Side-chain swaps in an antibody Fv against a HicB family antitoxin

The target is a type II toxin-antitoxin system HicB family antitoxin from Rhizorhabdus, possibly a single domain of it. Every structure and outcome here is a model's prediction, plausible but never checked by measurement.

Target sequence: MGIYLKGLELYPARVHCEGGLYQADFIDIPHCRAYGTSAIEAEFAAAEALQQHAQMLGRYGRHLPLPSIPAREHRLPDSYVAFIPAPAV

Starting design: VH: QVHLVQSGAEVKKPGASVKVSCKASGYTFTNYAIHWVRQAPGQRLEWMGWIVFDIGYTRYSQKFQDRVTITRDTSASTAYMELSSLRSEDTAVYYCALLGIKKKGRRSSIWGQGTMVTVSS VL: DIVMTQSPDSLAVSLGERATINCKSSQNLYYSRFGRNHFAWYQQKPGQPPKLLFYWASTRASGVPDRFSGSGSGTDFTLTISSLQAEDVAVYYCHQSLQPPHTFGGGTKVEIK

Predicted complex (target, then binder):
């Protein structure tokens, strides 16, 4: 169950800023995270991290877990949720 | 109280390398980035790169990518910036900084005192 | 690289009067998903490292007096000192952190007239 774009599942990642560091943490994938000097850079790095994680799982015959639809609390000043497309094929 | 203390001034010949240290006191380097920024006499600030202290991930300005190495020693709470193949135009004050440190919903910056590196023949 | 252009290069203002510093970026620094401008103001006094004044364009950093204000969005930003004090003599730099390399403006030197 999840959100889709062009037939791809979308994985939510919380992007947050602390100490000048932008970090993206996938809500549904423990320990899958990425970093950047800006929010945009962290989102691009998150897409790369998701692809690498999916490839690693694929070596063991496994797949990404199903994405959730998290509550999107936009009241946090340093945080938002980005939806990252799963890698094609 | 967090302080960043840098190593002392250096005089170098062209072609040499310099390694500047930046020791934190009163704070543990976790989940933060140390930035390196230089300033030539009378010039604007110039960003060189950064390191995520606890994991060692680095990003460099493309201008310096072939000559700069940023490292850290977690047990010594110290970051390092090494610049190789020095030229006269590398003469500058070199700063380390914690940018955007959050205190009770407000941010601040913590800068080292600066390290003057003079490159002359 | 994102070019940051400050004006004026220098500014002489009488004590108690208003000082206004402008900065223009070559690219839009507002990122809609984050809802913030990746823009900051720094103050640098002679012989000292820079001090953060504002981040996200208009958000006051810790310990910054109320006479300072930051405004603007996108490509045009302003730092205002409503009533100049002697201790405000410094060079002021704008800074973008939207994308590496981070870049700074050329600086605006503020002096007492």
């Amino acid at each position: 169950m999840g959100i889709y774009l062009k037939g791809l599942e979308l994985y939510p990642a919380r992007v947050h800023c602390e100490g000048g560091l932008y970090q993206a943490d996938f809500i549904d994938i423990p320990h899958c995270r990425a970093y950047g000097t800006s929010a945009i850079e962290a989102e691009f790095a998150a897409a790369e991290a998701l692809q690498q994680h999916a490839q690693m799982l694929g070596r063991y015959g496994r797949h990404l877990p199903l994405p959730s639809i998290p509550a999107r609390e936009h009241r946090l000043p340093d945080s938002y949720v980005a939806f990252i497309p799963a890698p094609a094929v | 109280q967090v302080h960043l203390v840098q190593s002392g001034a250096e005089v170098k010949k062209p072609g040499a390398s310099v390694k500047v240290s930046c020791k934190a006191s009163g704070y543990t380097f976790t989940n933060y980035a140390i930035h390196w920024v230089r300033q030539a006499p009378g010039q604007r600030l110039e960003w060189m790169g950064w390191i995520v202290f606890d994991i060692g991930y680095t990003r460099y300005s493309q201008k310096f990518q072939d000559r700069v190495t940023i490292t850290r020693d977690t047990s010594a709470s110290t970051a390092y910036m090494e610049l190789s193949s020095l030229r006269s135009e590398d003469t500058a004050v070199y700063y380390c900084a914690l940018l955007g440190i959050k205190k009770k919903g407000r941010r601040s910056s913590i800068w080292g005192q600066g390290t003057m590196v003079t490159v002359s023949s | 690289d994102i070019v940051m252009t400050q004006s004026p290069d220098s500014l002489a203002v009488s004590l108690g009067e208003r000082a206004t510093i402008n900065c223009k970026s070559s690219q839009n620094l507002y990122y809609s998903r984050f809802g913030r401008n990746h823009f900051a103001w720094y103050q640098q006094k002679p012989g000292q490292p820079p001090k953060l004044l504002f981040y996200w364009a208009s958000t006051r950093a810790s310990g910054v007096p109320d006479r300072f204000s930051g405004s603007g969005s996108g490509t045009d930003f302003t730092l205002t000192i409503s009533s100049l004090q002697a201790e405000d003599v410094a060079v002021y730099y704008c800074h973008q952190s939207l994308q590496p390399p981070h870049t700074f403006g050329g600086g605006t030197k503020v002096e007492i007239k």

Numbering runs sequentially along each chain. At the start, the heavy chain covers the target's Glu18 to Leu21 turn, with heavy-chain Trp50, Val52 and Ile55 lying over Leu21 and the Tyr35 to Thr37 stretch. The light chain meets the target helix around Ala39 to Glu43, along with Tyr22 and Tyr80. Arginines pair with the target's Glu41, Glu43 and Asp78. Each step is compared with the template, meaning the best design so far.

Step 1. Light-chain Tyr31Asp is less likely to bind, by the model. The tyrosine rests on the target's Ala39, Ile40 and Glu43 and hydrogen bonds to Glu43. The aspartate version cannot be placed reliably, so its contacts are unknown. Trading a broad ring for a negative charge beside a glutamate is a plausible cause. Tyr31 stays.

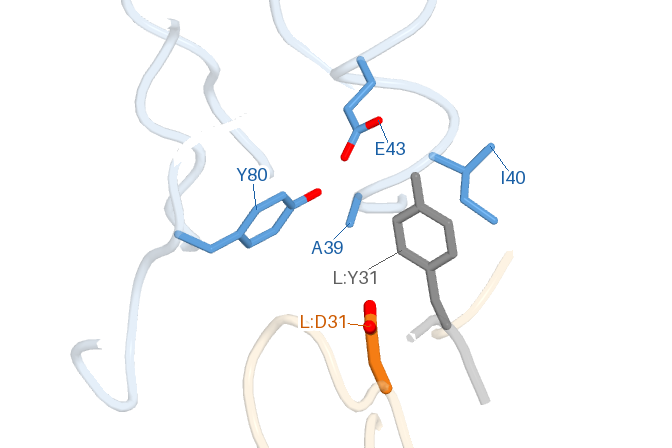
Light-chain Tyr31Asp near target Ala39, Ile40, Glu43 and Tyr80, with the old side chain gray, the new one orange and target residues blue. Throughout, dashed lines are the polar contacts of just the one model drawn; the discussion ignores those that don't recur across predictions.

Step 2. Heavy-chain Arg107Gln with light-chain His38Asp leaves predicted binding about the same. Glutamine gives up the salt bridge to the target's Asp78. Aspartate keeps histidine's hydrogen bond to target Tyr22 but no longer packs against Tyr22 or Ser38. Either the lost contacts matter little here or the swaps offset each other. Neither is kept.

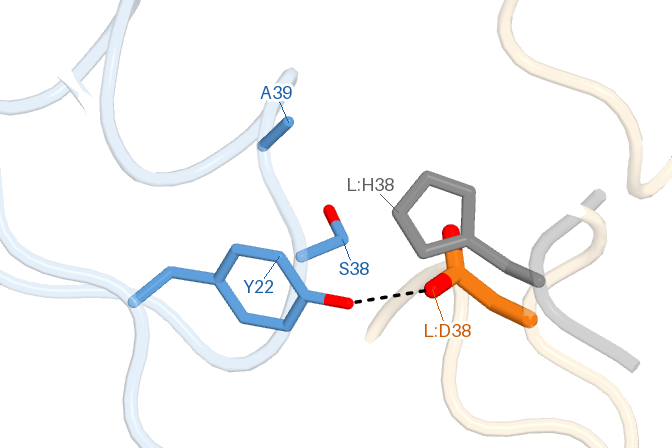
Light-chain His38Asp beside target Tyr22, Ser38 and Ala39.

Step 3. With heavy-chain Ile101Ser and light-chain Pro100Arg, the design is predicted to bind more tightly. Heavy-chain 101 only grazes target Gly19 before and after. Proline simply leans on target Glu41, whereas arginine adds a salt bridge and a hydrogen bond from its backbone, which proline's nitrogen could not donate. Meanwhile heavy-chain Arg59 shifts from target Glu41 to Glu48, and heavy-chain Leu99 loses its backbone bond to target Gly20. The new charge pair is an appealing explanation, though neither swap is tested alone. Both enter the template.

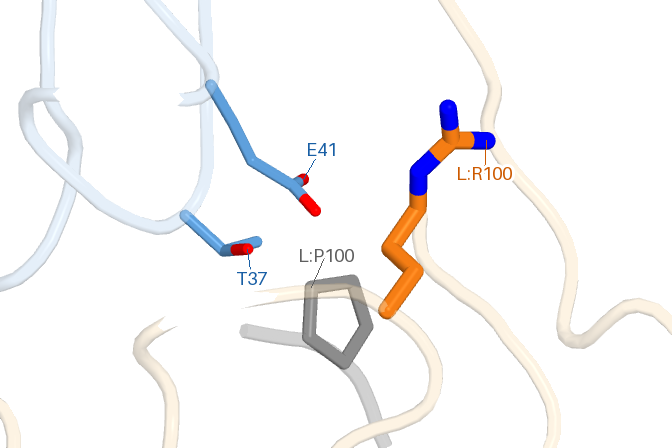
Light-chain Pro100Arg with target Thr37 and Glu41.

Step 4. Heavy-chain Gly100Phe weakens predicted binding. The glycine, in CDR-H3, skims the target's Gly19 and Gly20. The ring packs on Gly20 and heavy-chain Arg107 regains its salt bridge to target Asp78, but light-chain Arg100 loses its backbone bond to target Glu41. The extra bulk may fit poorly in this template, which keeps its glycine.

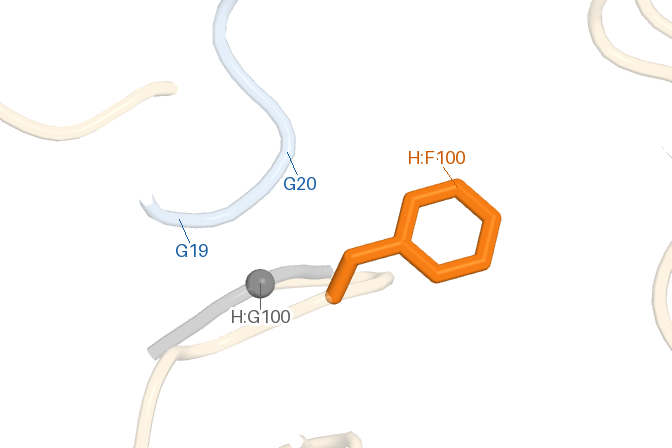
Heavy-chain Gly100Phe next to target Gly19 and Gly20.

Step 5. Heavy-chain Ala33Gly plus light-chain Phe34Gln is more likely to bind, by the model. Alanine hardly reaches target Leu21, while glycine makes a backbone-to-backbone hydrogen bond with target Gly19. Heavy-chain Tyr32 and His35 also settle onto the turn. Light-chain Phe34 spans target Cys17, Tyr22, Ala39, Asp78 and Tyr80, and glutamine retains only Tyr80. Removing bulk may let the heavy chain sit closer, but the credit cannot be divided. Both swaps carry forward.

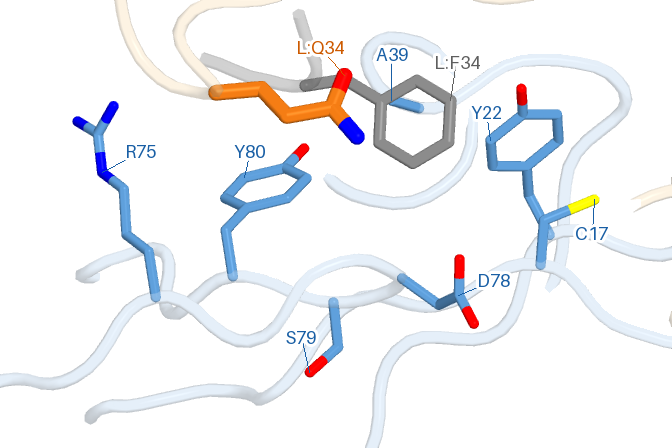
Light-chain Phe34Gln among target Cys17, Tyr22, Ala39, Asp78 and Tyr80.

Step 6. Heavy-chain Tyr32Lys makes no real difference to predicted binding. Both residues pack on target Gly19, so lysine's long hydrocarbon stem can apparently stand in for the ring. The template keeps tyrosine.

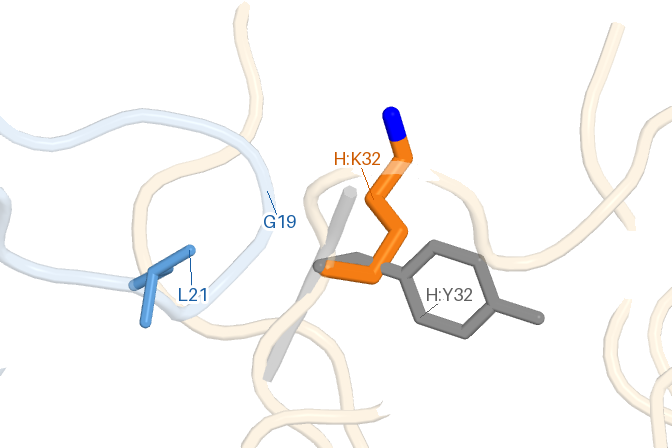
Heavy-chain Tyr32Lys near target Gly19 and Leu21.

Step 7. After heavy-chain Arg59Ser, the Fv is predicted to bind more weakly. In this template the arginine lies against target Thr37 and again pairs with Glu41. Serine makes no lasting contact, and heavy-chain Trp47 also leaves Thr37. Light-chain Arg100 recovers its backbone bond to target Glu41, but that does not appear to replace the lost reach and charge. Arg59 stays.

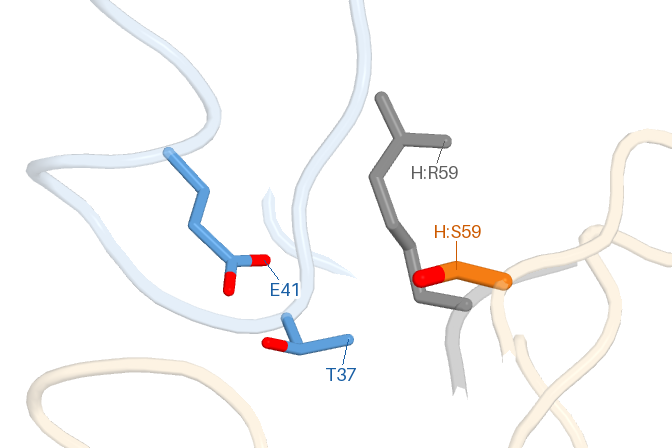
Heavy-chain Arg59Ser with target Thr37 and Glu41.

Step 8. Heavy-chain Gly100Phe, tried on the current template, is predicted to bind more tightly. Where glycine only brushes the target from Cys17 to Gly20, the ring now packs on Cys17, and heavy-chain Arg107 gains a hydrogen bond to that residue's backbone. The template differs from step 4 only by the step 5 swaps. Light-chain Phe34 used to cover target Cys17, so its replacement may have freed room for a ring from the other chain. The swap is kept.

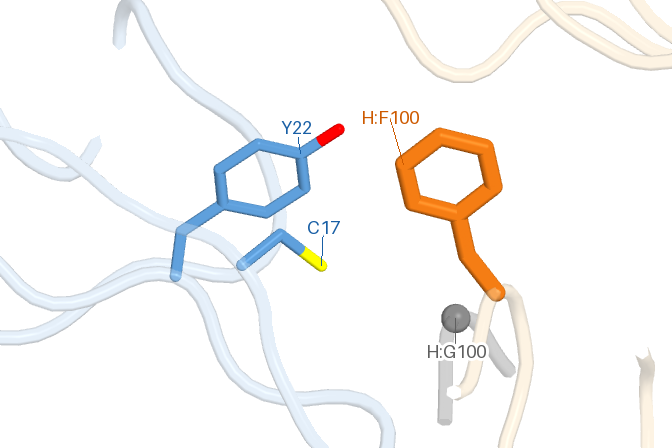
Heavy-chain Gly100Phe beside target Cys17 and Tyr22.

Step 9. Heavy-chain Asn31Asp together with heavy-chain Tyr32Asn is far less likely to bind, by the model. Position 31 moves from target Leu21 to Gly19, and position 32 trades packing on Gly19 for a backbone bond to it. Heavy-chain His35 and Leu98 lose their packing on the turn. The loop seems to seat less well, though either swap could be responsible. Both are dropped.

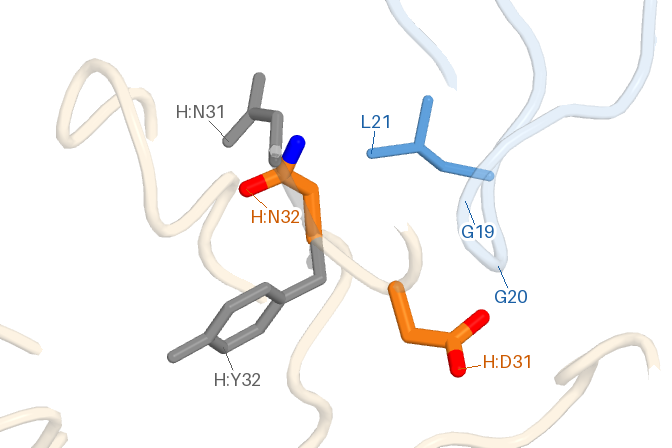
Heavy-chain Asn31Asp and Tyr32Asn near target Gly19, Gly20 and Leu21, with the old binder overlaid on the new pose.

Step 10. Predicted binding falls sharply with heavy-chain Tyr32Asp and light-chain Ser97Lys. Aspartate makes only glancing contact with target Gly19 and Leu21, while heavy-chain Asn31 and Leu98 come off the turn. Lysine, like serine, scarcely meets target Thr37 and Ser38. With steps 6 and 9, this suggests heavy-chain 32 needs a long side chain, although both short replacements came with a second swap. The template is unchanged.

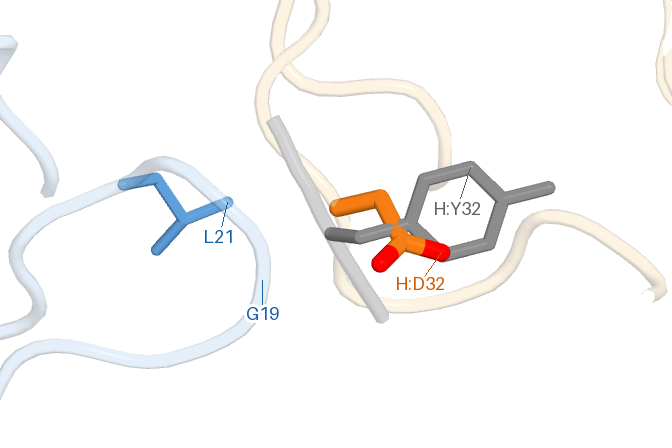
Heavy-chain Tyr32Asp near target Gly19 and Leu21.

Step 11. Heavy-chain Trp50Ser and light-chain Arg33Phe give a design predicted to bind much more weakly. Tryptophan hydrogen bonds to the target's Gly20 backbone and covers Leu21, Tyr35, Gly36 and Thr37, a surface serine hardly reaches. Arginine pairs with target Glu43 and lies along Tyr80 and Ala82, whereas the uncharged ring just brushes Arg75 and Tyr80. Each chain loses an apparent anchor, so the cost cannot be assigned to one. Both originals stay.

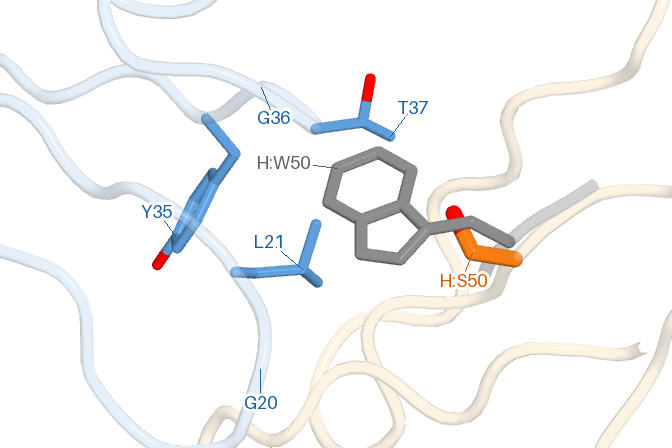
Heavy-chain Trp50Ser with target Gly20, Leu21, Tyr35, Gly36 and Thr37.

Step 12. By the model, heavy-chain Lys102His with light-chain His38Phe is less likely to bind. The new histidine hydrogen bonds to target Glu18 and Asp78 and packs on them and Pro77, but lysine's salt bridge to Asp78 is gone. Phenylalanine turns a faint contact with target Ala39 into packing, and heavy-chain Arg107 lets go of target Cys17. The added contacts do not predict the result, though the lost charge pair may contribute. Neither swap is kept.

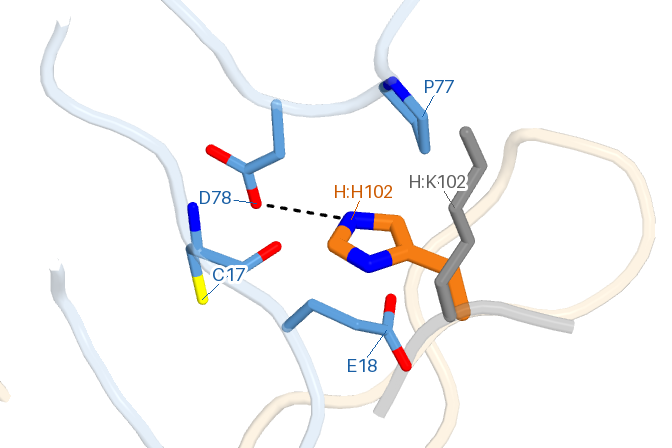
Heavy-chain Lys102His among target Cys17, Glu18, Pro77 and Asp78.

Step 13. Light-chain Arg36Tyr lowers predicted affinity. Both side chains sit at the fringe of target Pro77, so the contacts do not explain the result. Losing positive charge near an acidic surface is one possibility. Arg36 stays.

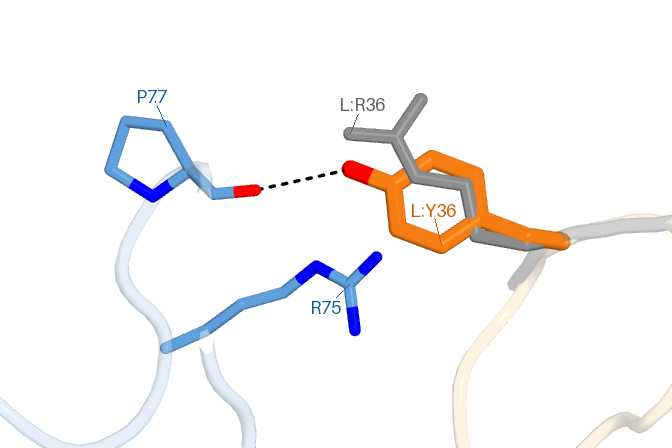
Light-chain Arg36Tyr near target Arg75 and Pro77.

Step 14. Heavy-chain Leu99Ala is predicted to bind far more weakly. Leucine's backbone, again bonded to that of target Gly20 in this template, loses that bond on becoming alanine. Heavy-chain His35 and Leu98 stop packing on the turn, and heavy-chain Trp47 leaves target Thr37. Alanine has the same backbone atoms, so the leucine side chain probably holds CDR-H3 in position. It is retained.

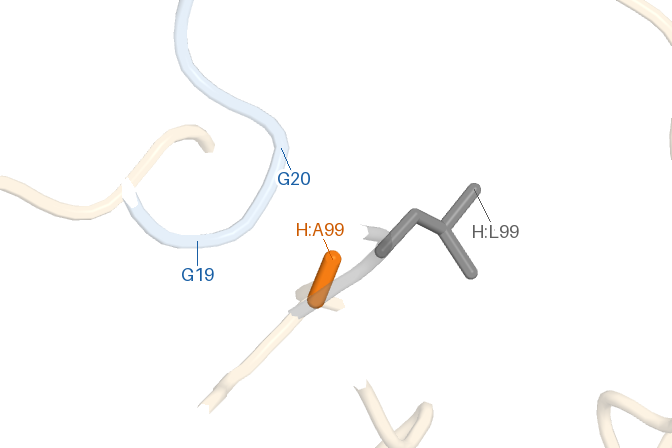
Heavy-chain Leu99Ala next to target Gly19 and Gly20.

Step 15. The model finds heavy-chain Phe29Tyr with heavy-chain Gly33Asn much less likely to bind. Position 29 goes from grazing target Glu18 to no stable contact. Asparagine packs on target Leu21 but loses glycine's backbone bond to Gly19, and heavy-chain Tyr32 and His35 lose contacts gained in step 5. A side chain at 33 may hold the turn away, though Tyr29 could also disturb the loop. Both are dropped.

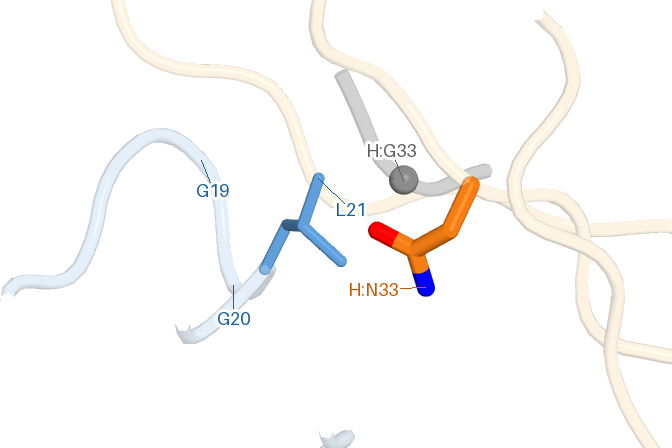
Heavy-chain Gly33Asn with target Gly19, Gly20 and Leu21.

The best design is the template from step 8, carrying heavy-chain Ala33Gly, Gly100Phe and Ile101Ser and light-chain Phe34Gln and Pro100Arg. It is far more likely to bind than the start, by the model, and its interface is predicted with confidence.

Final design: VH: QVHLVQSGAEVKKPGASVKVSCKASGYTFTNYGIHWVRQAPGQRLEWMGWIVFDIGYTRYSQKFQDRVTITRDTSASTAYMELSSLRSEDTAVYYCALLFSKKKGRRSSIWGQGTMVTVSS VL: DIVMTQSPDSLAVSLGERATINCKSSQNLYYSRQGRNHFAWYQQKPGQPPKLLFYWASTRASGVPDRFSGSGSGTDFTLTISSLQAEDVAVYYCHQSLQRPHTFGGGTKVEIK

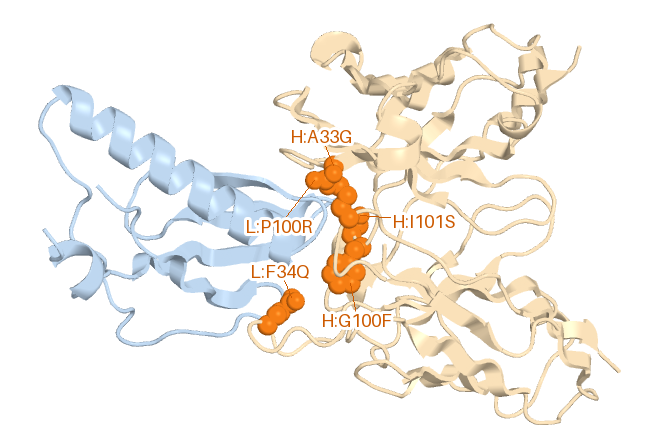
The whole final complex, with the target pale blue, the binder pale orange and side chains that differ from the start as orange spheres.

The predictions favor a close backbone fit to the target's Gly19 and Gly20 turn, with glycine at heavy-chain 33, leucine at heavy-chain 99 and a long side chain at heavy-chain 32. Around it they favor aromatics: heavy-chain Trp50 over target Leu21 to one side and Tyr35 to Thr37 to the other, light-chain Tyr31 on the helix, and heavy-chain Phe100 on target Cys17, the last only alongside heavy-chain Gly33 and light-chain Gln34. The target's acids suit long, positive partners: heavy-chain Arg59 and light-chain Arg100 for Glu41, light-chain Arg33 for Glu43, and heavy-chain Lys102 for Asp78. Several of these preferences rest on paired swaps and are less certain.

The model disfavors aspartate at light-chain 31, shortening heavy-chain 59 or 99, and replacing light-chain Arg36 with tyrosine. It probably also disfavors crowding the glycine turn and putting rings from both chains at target Cys17.